Target, a DinB superfamily protein from Bacteroidota: MKRPALERLAQILHQVPAQLSAFSSEEWNTPYGPGKWNKKQVIGHLIDSAVNNHQRFVRIQFEDTPVIRYAQEEWNQYSYHRLQNERLLLQTWIAHNTFLLALLQQIPEAALERTGIGGEGKPFTLAYIVDDYVDHMEHHLKQIL

Starting antibody Fv: VH: EVQLVESGGGLVQPGKSLKLSCEASGFTFNIAAMHWVRQAPGRGLESVAYISPFGEKSKYADAVKGRFTVSRDNAKNLLFLQMNILKSEDTAMYYCARRHNNRDYWGQGTMVTVSS VL: DIQMTQSPSSLPASLGDRVTINCQASQDINNYVNWYQQKPGKAPKLLIYYANRLVDGVPSRFSGSGSGRDSSFTISSLESEDIGSYYCQQDYSLPRTFGPGTKLEIK

This is the structural model for those sequences.
């Protein structure tokens, strides 16, 4: 079975770390536009996304349509991403997503039909949540690369 | 209460077509993957077709690939099975089934008899 | 498609007997096996999922085990209402596929 989202995630993990490592500390701390996040806040948001979607990827497989959502802005604010070392943020993002890729590759086809409830009470399949996770990551990476 | 009601069965000649319907109620239809399962008289259960909750993916048993098509209308809570080029070995009770996480529900079935 | 085999095909037993039905998949399906009961003239009913987990309301005399390619289903003490056919089903790939069934009869 082909899973294009996992191929895209693998490509991101192969190529993007070098691009992010090439930025200076000043570039990591400069917002990508007026009123926008800097690279630390963006990568931190992607770490928050990884943590919270890790819950979805696992719990949907055995819980009956679990409700898993999080307050994205509060997570970003109270995780203090702007105060973190950019190398630590990058290492964390790489390591967690490498683990998630391996996990996602093991999920059997039949399990992808299972559902969960995200924000605003909207239901989604596990297949959709995986695709959306990678789409969301690509969206944010385009803003900072 | 979850209910699944199949319809559209009947007697049909070999080589002809028939379309089965399943009306669903008592649950949110568009988050449920749906299945067609058949059982020939005096025989075991055989999976026929699968369709994903939003209708974007379908899978078929080898015996029916290229002849049967599963589809759904999420606005009307309807599941369909279009059966083309029917053969005598397609004679069976056809069940509409929902697998929702670790629970499943079945209709009472609709009988399809393929005979000259 | 993953092929499922099941033994025995017919199983005469006495009330109170311990009954075991075996199932084998054509490939490794981990613990992704379900067990269904079908009483005459009725739609099938899911009893066990993920090899060994009982559906709510299913009596504790029913149990399952297995991993990899092999699984089994056990009734610890047969009761008259347990008459019917039993099917394993792989829950690993789509379409899900059933074993050929075991007809359980009282001697």
């Amino acid at each position: 079975m082909k899973r294009p989202a996992l191929e895209r995630l693998a490509q991101i993990l192969h190529q993007v770390p070098a691009q992010l490592s090439a930025f200076s500390s000043e570039e990591w701390n400069t917002p990508y536009g007026p009123g926008k996040w800097n690279k630390k806040q963006v990568i931190g948001h992607l770490i928050d996304s990884a943590v919270n979607n890790h819950q979805r990827f696992v719990r949907i497989q055995f819980e009956d349509t679990p409700v898993i959502r999080y307050a994205q802005e509060e997570w970003n604010q109270y995780s203090y991403h702007r105060l973190q070392n950019e190398r630590l943020l990058l290492q964390t993002w790489i390591a967690h997503n490498t683990f998630l890729l391996a996990l996602l590759q093991q999920i059997p086809e039949a399990a992808l039909e299972r559902t969960g409830i995200g924000g605003e009470g909207k239901p989604f399949t596990l297949a959709y949540i995986v695709d959306d996770y990678v789409d969301h990551m690509e969206h944010h990476l385009k803003q900072i690369l | 209460e979850v209910q699944l009601v199949e319809s559209g069965g009947g007697l049909v000649q070999p080589g002809k077509s028939l379309k089965l319907s399943c009306e669903a109620s008592g649950f949110t239809f568009n988050i449920a993957a749906m299945h067609w399962v058949r059982q020939a008289p005096g025989r075991g259960l055989e999976s026929v077709a699968y369709i994903s909750p939003f209708g974007e993916k379908s899978k078929y048993a080898d015996a029916v690939k290229g002849r049967f098509t599963v589809s759904r209308d999420n606005a009307k809570n309807l599941l369909f099975l279009q059966m083309n080029i029917l053969k005598s070995e397609d004679t069976a009770m056809y069940y509409c089934a929902r697998r929702h996480n670790n629970r499943d529900y079945w209709g009472q079935g609709t009988m399809v008899t393929v005979s000259s | 498609d993953i092929q499922m085999t099941q033994s025995p095909s017919s199983l005469p037993a006495s009330l109170g007997d311990r009954v075991t039905i075996n199932c084998q998949a054509s490939q490794d399906i981990n613990n992704y096996v379900n067990w269904y009961q079908q009483k005459p003239g009725k739609a099938p009913k899911l009893l066990i999922y993920y090899a060994n987990r009982l559906v709510d309301g299913v009596p504790s005399r029913f149990s399952g085990s297995g991993s990899g390619r092999d699984s089994s289903f056990t009734i610890s003490s047969l009761e008259s209402e347990d008459i019917g056919s039993y099917y394993c089903q792989q829950d690993y790939s789509l379409p899900r596929t059933f074993g050929p069934g075991t007809k359980l009869e009282i001697k």

The site spans the target's helical residues Q106, E109, A110 and E113, strand residues T115 and P123 to T125, and loop residues D64, T65, P108 and R114. Antibody residues are marked VH or VL and numbered sequentially along each chain; unmarked residues belong to the target. Structures and binding outcomes are all predictions from modeling, not measurements. Each variant is compared with the reference, the best design so far.

## Variant 1: CDR-L1

The mutation is Y to D at VL position 32, where the tyrosine rests against P108. Predicted affinity falls sharply relative to the starting reference, which stays. No reliable pose emerges. Aspartate probably fails to replace the ring's nonpolar surface, and it brings negative charge to an acidic site.

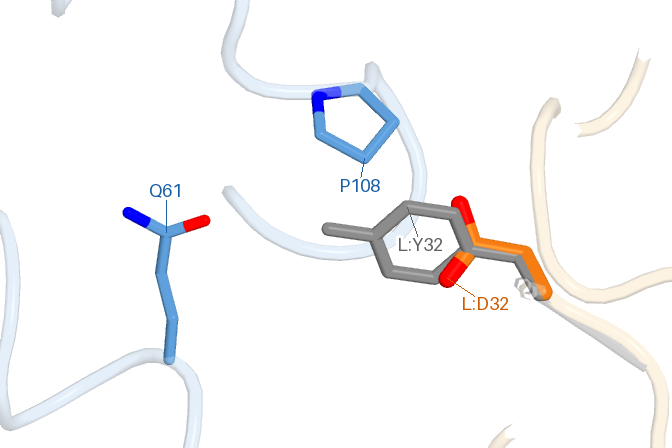
VL Y to D at position 32, overlaid on the earlier pose near Q61 and P108, with the old side chain gray, the new orange and the target blue. The close-ups each come from a single predicted structure, whose polar contacts are dashed; some don't hold up in repeat predictions, and the text doesn't count them.

## Variant 2: CDR-H1, L1 and L3

VH I31, which touches P123, becomes V. VL N30, without a lasting contact, becomes R. VL Y92, which lies against P108 and hydrogen-bonds backbone to backbone with E109 and A110, becomes F. With these mutations, predicted binding appears greatly enhanced, and this becomes the reference.

VH V31 contacts T65, T115 and P123, its backbone bonding to T115. VL R30 reaches the Q106 backbone, VL F92 keeps the tyrosine's contacts, and VH Y50 gains a hydrogen bond to E113. The added bonds may explain the gain, though no single mutation can be credited.

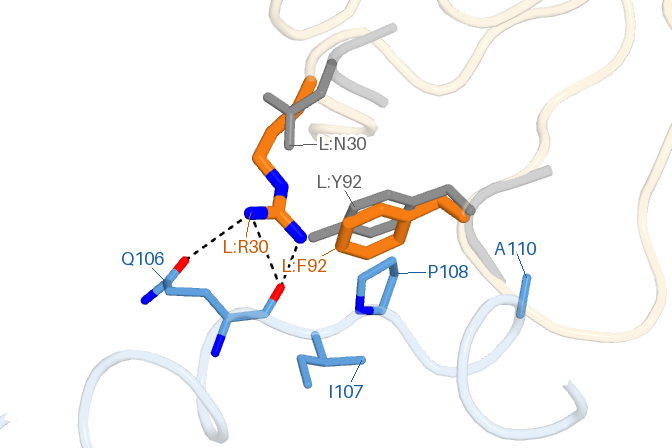
VL Y to F at position 92 and N to R at position 30, with Q106, I107, P108 and A110.

## Variant 3: CDR-H3

When R to L is introduced at VH position 99, which only grazes E113, modeled binding improves, and the mutation is kept. The leucine also just grazes E113, but VH H100 now packs against R114 and takes over hydrogen bonding to it from VH N101. Removing a positive charge may help the loop settle against that arginine.

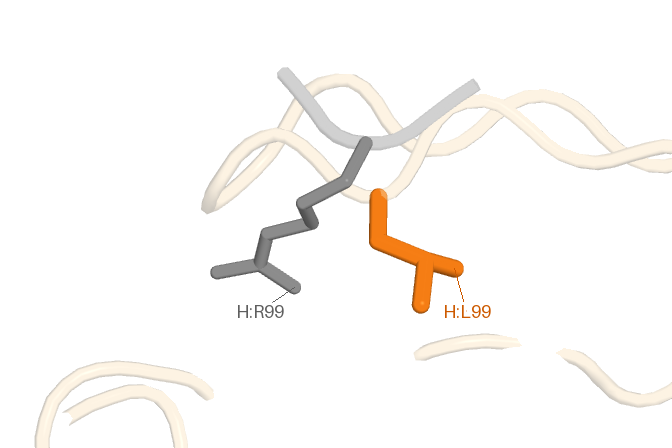
VH R to L at position 99, with no target residue close enough to draw.

## Variant 4: CDR-H3

The mutation is D to A at VH position 104, which has no stable target contact. Predicted affinity roughly matches the reference, which stays. The alanine makes no contact either. VH Y50 loses its packing on E113 and VH R98 its salt bridge to D64, so both seem dispensable.

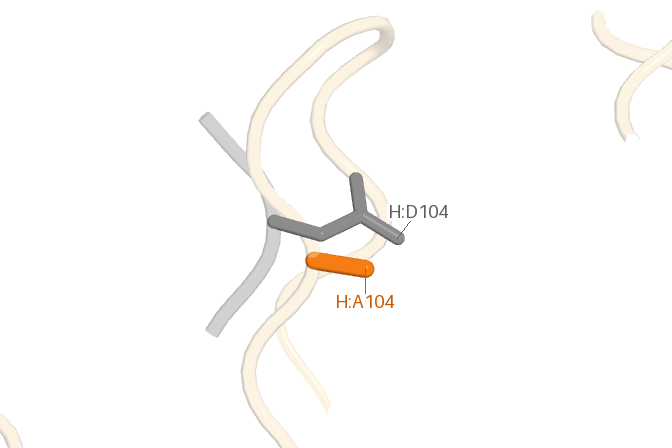
VH D to A at position 104, with no target residue close enough to draw.

## Variant 5: CDR-H2

VH F54 covers T115, P123, F124 and T125. In the presence of F to A at this position, predicted binding appears diminished, and the mutation is dropped. Alanine loses these contacts, probably because a methyl group cannot span the strand surface as a ring does.

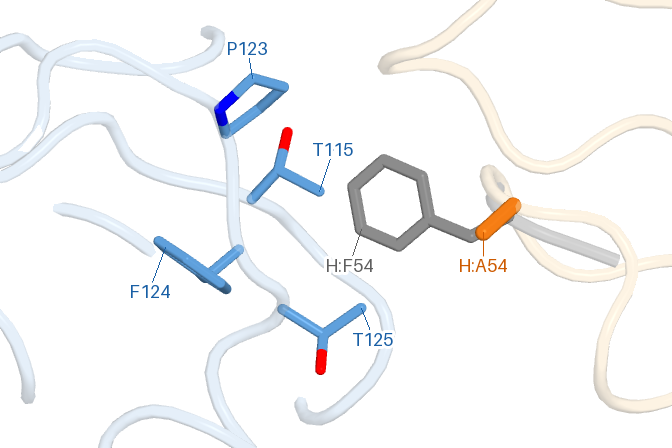
VH F to A at position 54, with T115, P123, F124 and T125.

## Variant 6: CDR-H1 and L3

VH V31, against T115 and P123, reverts to I. VL F92, on P108, becomes H, and VL S93, skimming E109 and A110, becomes M. VL R96, bonded to the A110 backbone and salt-bridged to E113, becomes Y. When these enter the reference, modeled binding is greatly weakened, and none is kept. No dependable pose forms; losing the charge opposite E113 is one plausible cause.

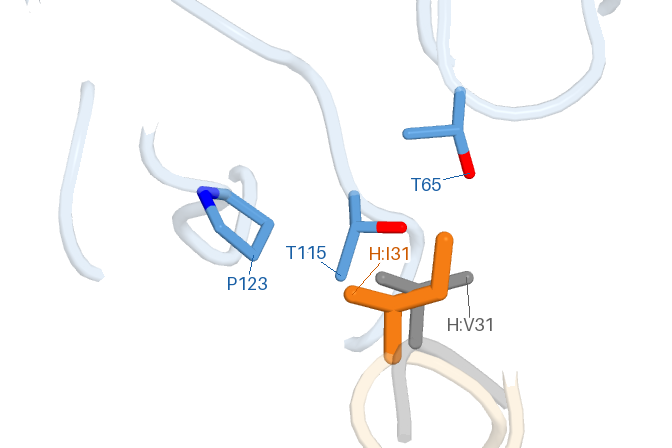
VH V to I at position 31, with T65, T115 and P123.

## Variant 7: CDR-H2, H3 and L2

The mutations are E to D at VH position 56, which brushes T125; L to R at VH position 99, which brushes E113; and V to A at VL position 55, which has no lasting contact. Predicted affinity drops steeply, so the reference stands.

None of the new residues holds a contact. R114 switches back from VH H100 to VH N101, and VL R96 loses its bond to A110. Undoing variant 3 probably contributes, though the other mutations may too.

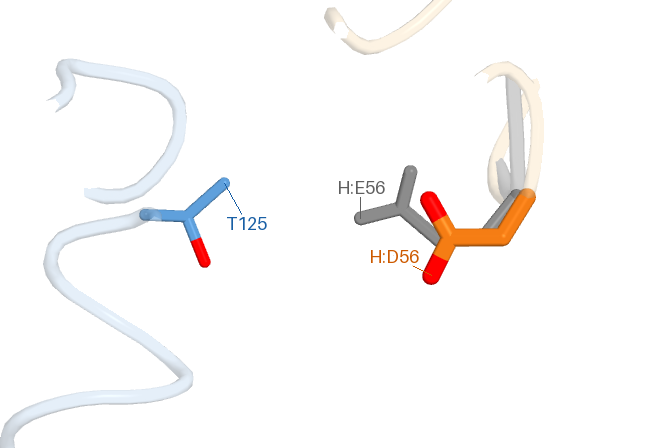
VH E to D at position 56, with T125.

## Variant 8: CDR-H2 and L3

VH K57, salt-bridged to E109, becomes N. VL S93, at the edge of E109 and A110, becomes I, and VL R96, which holds A110 and E113, becomes H. In their presence, predicted binding appears much diminished, and the set is discarded. All the new side chains make only glancing contact. The lost salt bridges are the likely cost, since shorter, largely neutral residues complement glutamates poorly.

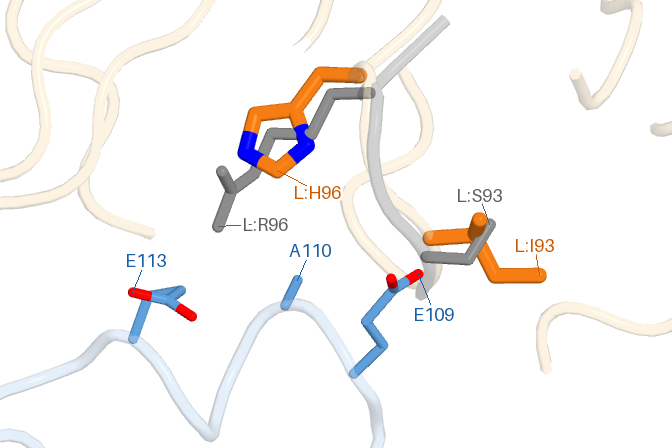
VL R to H at position 96 and S to I at position 93, with E109, A110 and E113.

## Variant 9: CDR-H2, H3 and L3

VH P53, against T115 and T125, becomes Y, as does VH H100, which bonds to D64 and R114. VL F92, on P108, becomes I. When these are introduced, modeled binding weakens greatly, and the reference is retained.

VH Y53 adds a bond to the P123 backbone, and VL I92 preserves the old contacts. However, VH Y100 only packs on R114, VH V31 stops packing on T115, and VH F54 leaves P123. The bulky tyrosine at VH position 53 may displace its neighbors.

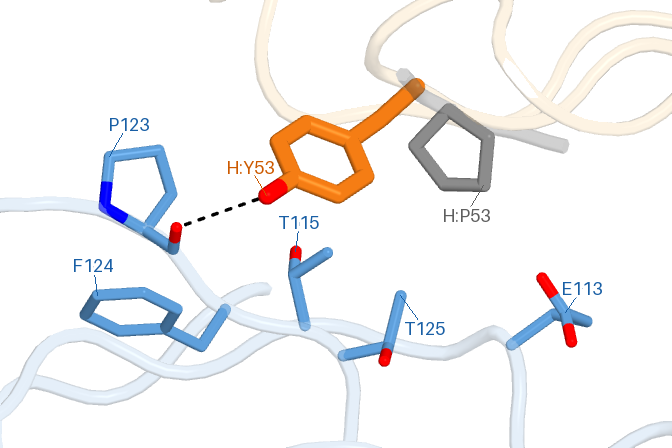
VH P to Y at position 53, with E113, T115 and P123 to T125.

## Variant 10: CDR-L3

The mutation is S to M at VL position 93, in light contact with E109 and A110. Predicted affinity is about level with the reference, which stays. Methionine touches the same residues just as lightly, suggesting a tolerant position and that this mutation alone does not explain variant 6.

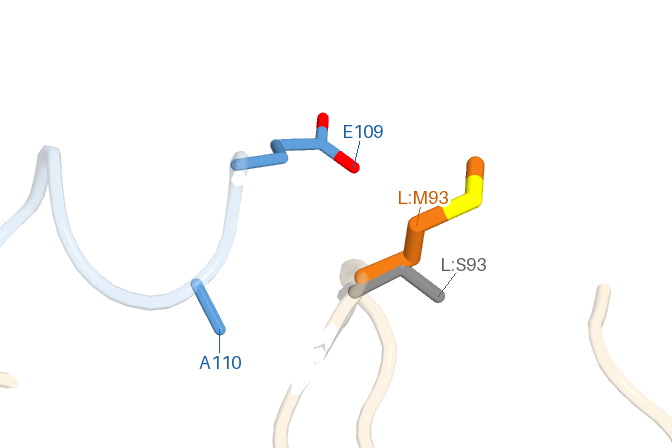
VL S to M at position 93, with E109 and A110.

## Variant 11: CDR-L1 and L3

VL R30, bonded to the Q106 backbone, becomes L, and VL Y32, on P108, becomes N. VL L94, which lies against E109 and A110 and bonds to E109 through its backbone, becomes A. With these present, predicted binding appears far weaker, and they are dropped. The pose cannot be modeled reliably, perhaps because so much of the hold on Q106 to A110 disappears at once.

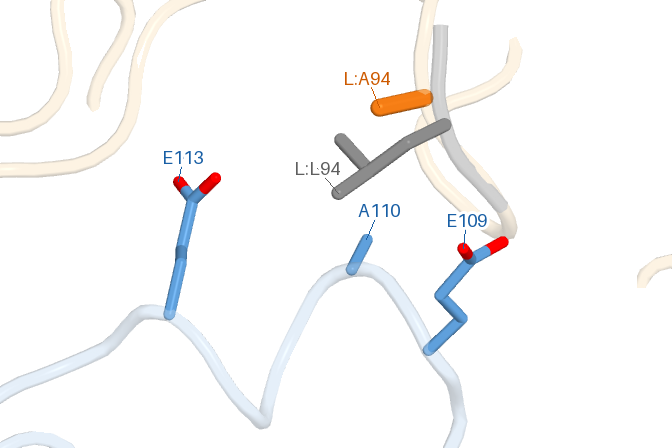
VL L to A at position 94, overlaid on the earlier pose with E109, A110 and E113.

## Variant 12: CDR-H2 and L1

VH K59, salt-bridged to E109, becomes S. VL R30, bonded to Q106, becomes M, and VL Y32, on P108, becomes F. When these enter the reference, modeled binding is much weakened, and none carries forward. VL F32 still covers P108, whereas VH S59 and VL M30 lose contact, pointing to the missing basic side chains as the likelier cause.

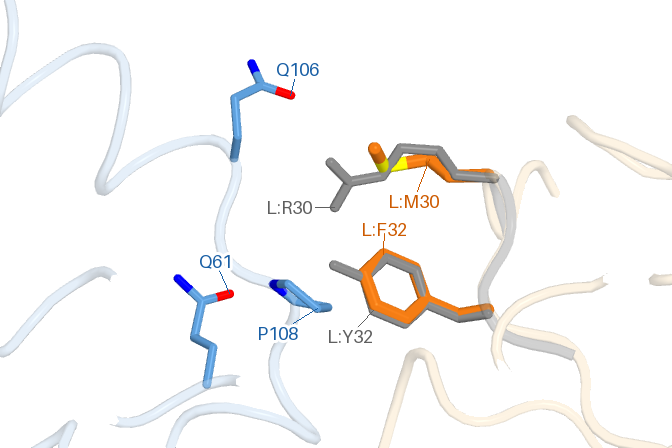
VL Y to F at position 32 and R to M at position 30, with Q61, Q106 and P108.

## Variant 13: CDR-H1, H2 and L3

The mutations are A to P at VH position 32, which has no stable contact; P to V at VH position 53, against T115 and T125; and F to Y at VL position 92, on P108. Predicted affinity decreases greatly, leaving the reference in place.

VL Y92 keeps the same contacts, but VH V53 loses T125, and VH V31 lets go of T115 and P123. VH F29 now touches T65 and I117, suggesting that proline reshapes CDR-H1.

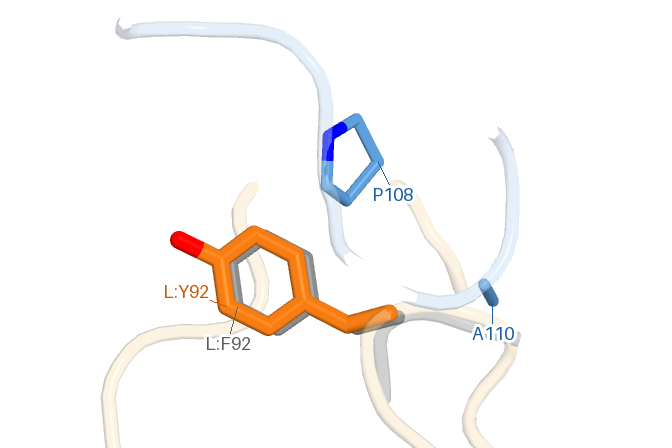
VL F to Y at position 92, with P108 and A110.

## Variant 14: CDR-H2, H3 and L3

VH F54, on the strand surface, becomes H, and VH N101, grazing Q61 and R114, becomes W. VL L94, against E109 and A110, becomes I, and VL R96, paired with E113, becomes Y. In their presence, predicted binding appears strongly diminished, and the set is dropped.

VH W101 packs on F62 and R114, displacing VH H100 perhaps, and VL I94 shifts toward E113. VH H54 retains only P123, and VL Y96 only A110. Reduced strand coverage and the loss of arginine probably outweigh the additions, including a salt bridge from VH K57 to E113.

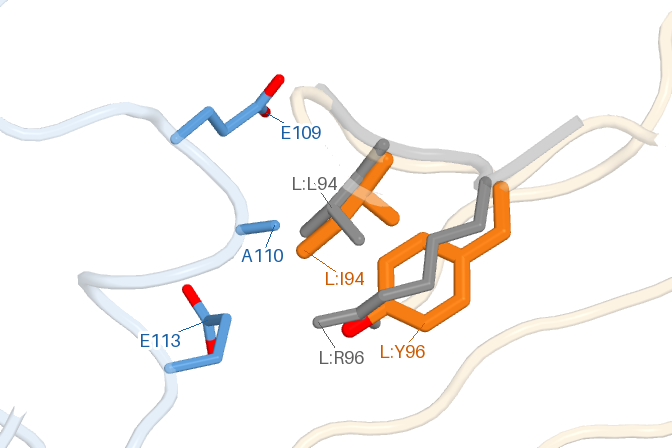
VL L to I at position 94 and R to Y at position 96, with E109, A110 and E113.

## Variant 15: CDR-H3 and L3

VH L99, brushing E113, becomes F. VL D91, brushing A110, becomes Y, and VL F92, on P108, becomes N. When these are introduced, modeled binding is greatly weakened, and the reference holds.

VH F99 makes no lasting contact, and VL N92 gives up P108 and A110. VL Y91 packs on A110 and may crowd out VL R96, which loses both A110 and E113.

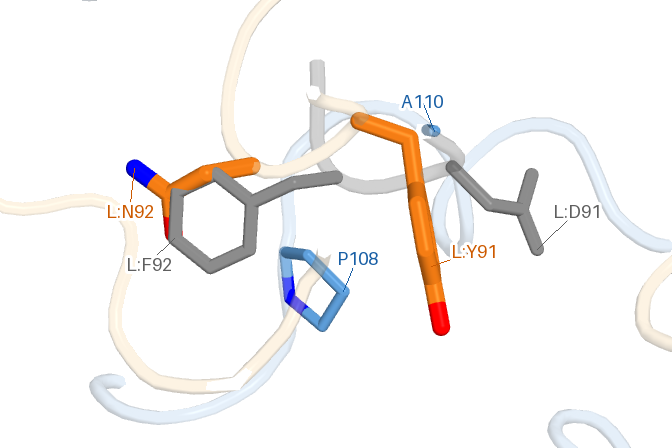
VL F to N at position 92 and D to Y at position 91, with P108 and A110.

## Variant 16: CDR-H1, H3 and L3

The VH mutations are N to S at position 30 and A to Y at position 32, neither in stable contact, and H to G at position 100, which bonds to D64 and R114. VL S93, skimming E109 and A110, becomes N. Predicted affinity increases, and this becomes the reference.

VH Y32 now packs against D64 and hydrogen-bonds to it, while VH N101 does the same with R114. VH S30 and VH G100 make no lasting contact, and VL N93 remains peripheral. Glycine may leave room for the tyrosine, but the mutations are not tested separately.

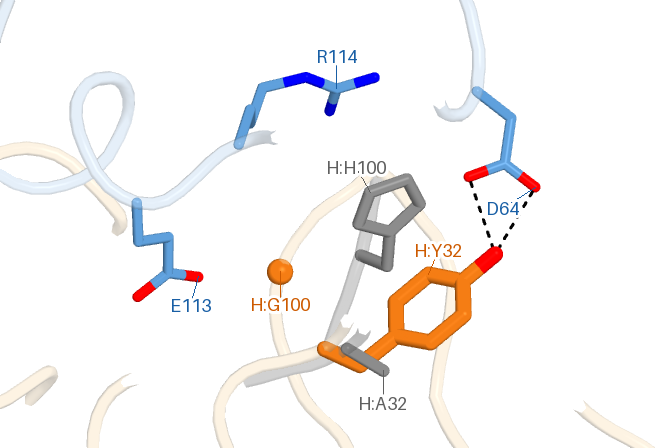
VH H to G at position 100 and A to Y at position 32, with D64, E113 and R114.

## The resulting design

Variant 16, which also carries the mutations of variants 2 and 3, is the best overall. It has a confidently modeled interface and is predicted to bind far better than the start.

Final sequence: VH: EVQLVESGGGLVQPGKSLKLSCEASGFTFSVYAMHWVRQAPGRGLESVAYISPFGEKSKYADAVKGRFTVSRDNAKNLLFLQMNILKSEDTAMYYCARLGNNRDYWGQGTMVTVSS VL: DIQMTQSPSSLPASLGDRVTINCQASQDIRNYVNWYQQKPGKAPKLLIYYANRLVDGVPSRFSGSGSGRDSSFTISSLESEDIGSYYCQQDFNLPRTFGPGTKLEIK

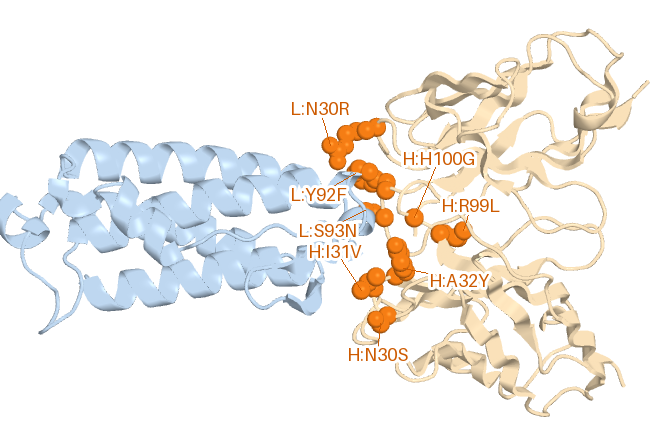
The final complex, with the target pale blue, the antibody pale orange and the changed side chains as orange spheres.

## What the target wants

The predictions favor basic side chains facing the glutamates: VH K57 and VH K59 at E109, and VL R96 at E113. VL R30 adds a bond to the Q106 backbone. These preferences rest on combined mutations, so their individual weights are uncertain.

They also favor rings on the nonpolar patches, with VH F54 over T115 and P123 to T125, and VL Y32 and VL F92 against P108. Compact VH V31 and VH P53 complete the strand contact, while VL L94 covers E109 and A110. D64 and R114 accept hydrogen-bonding partners, here VH Y32 and VH N101, and the nearby VH position 99 fares better with leucine than arginine.

VL position 93 and VH position 104 appear tolerant. The predictions argue against aspartate at VL position 32 and a small residue at VH position 54 and, less directly, against removing the basic residues or adding bulk that disturbs established contacts.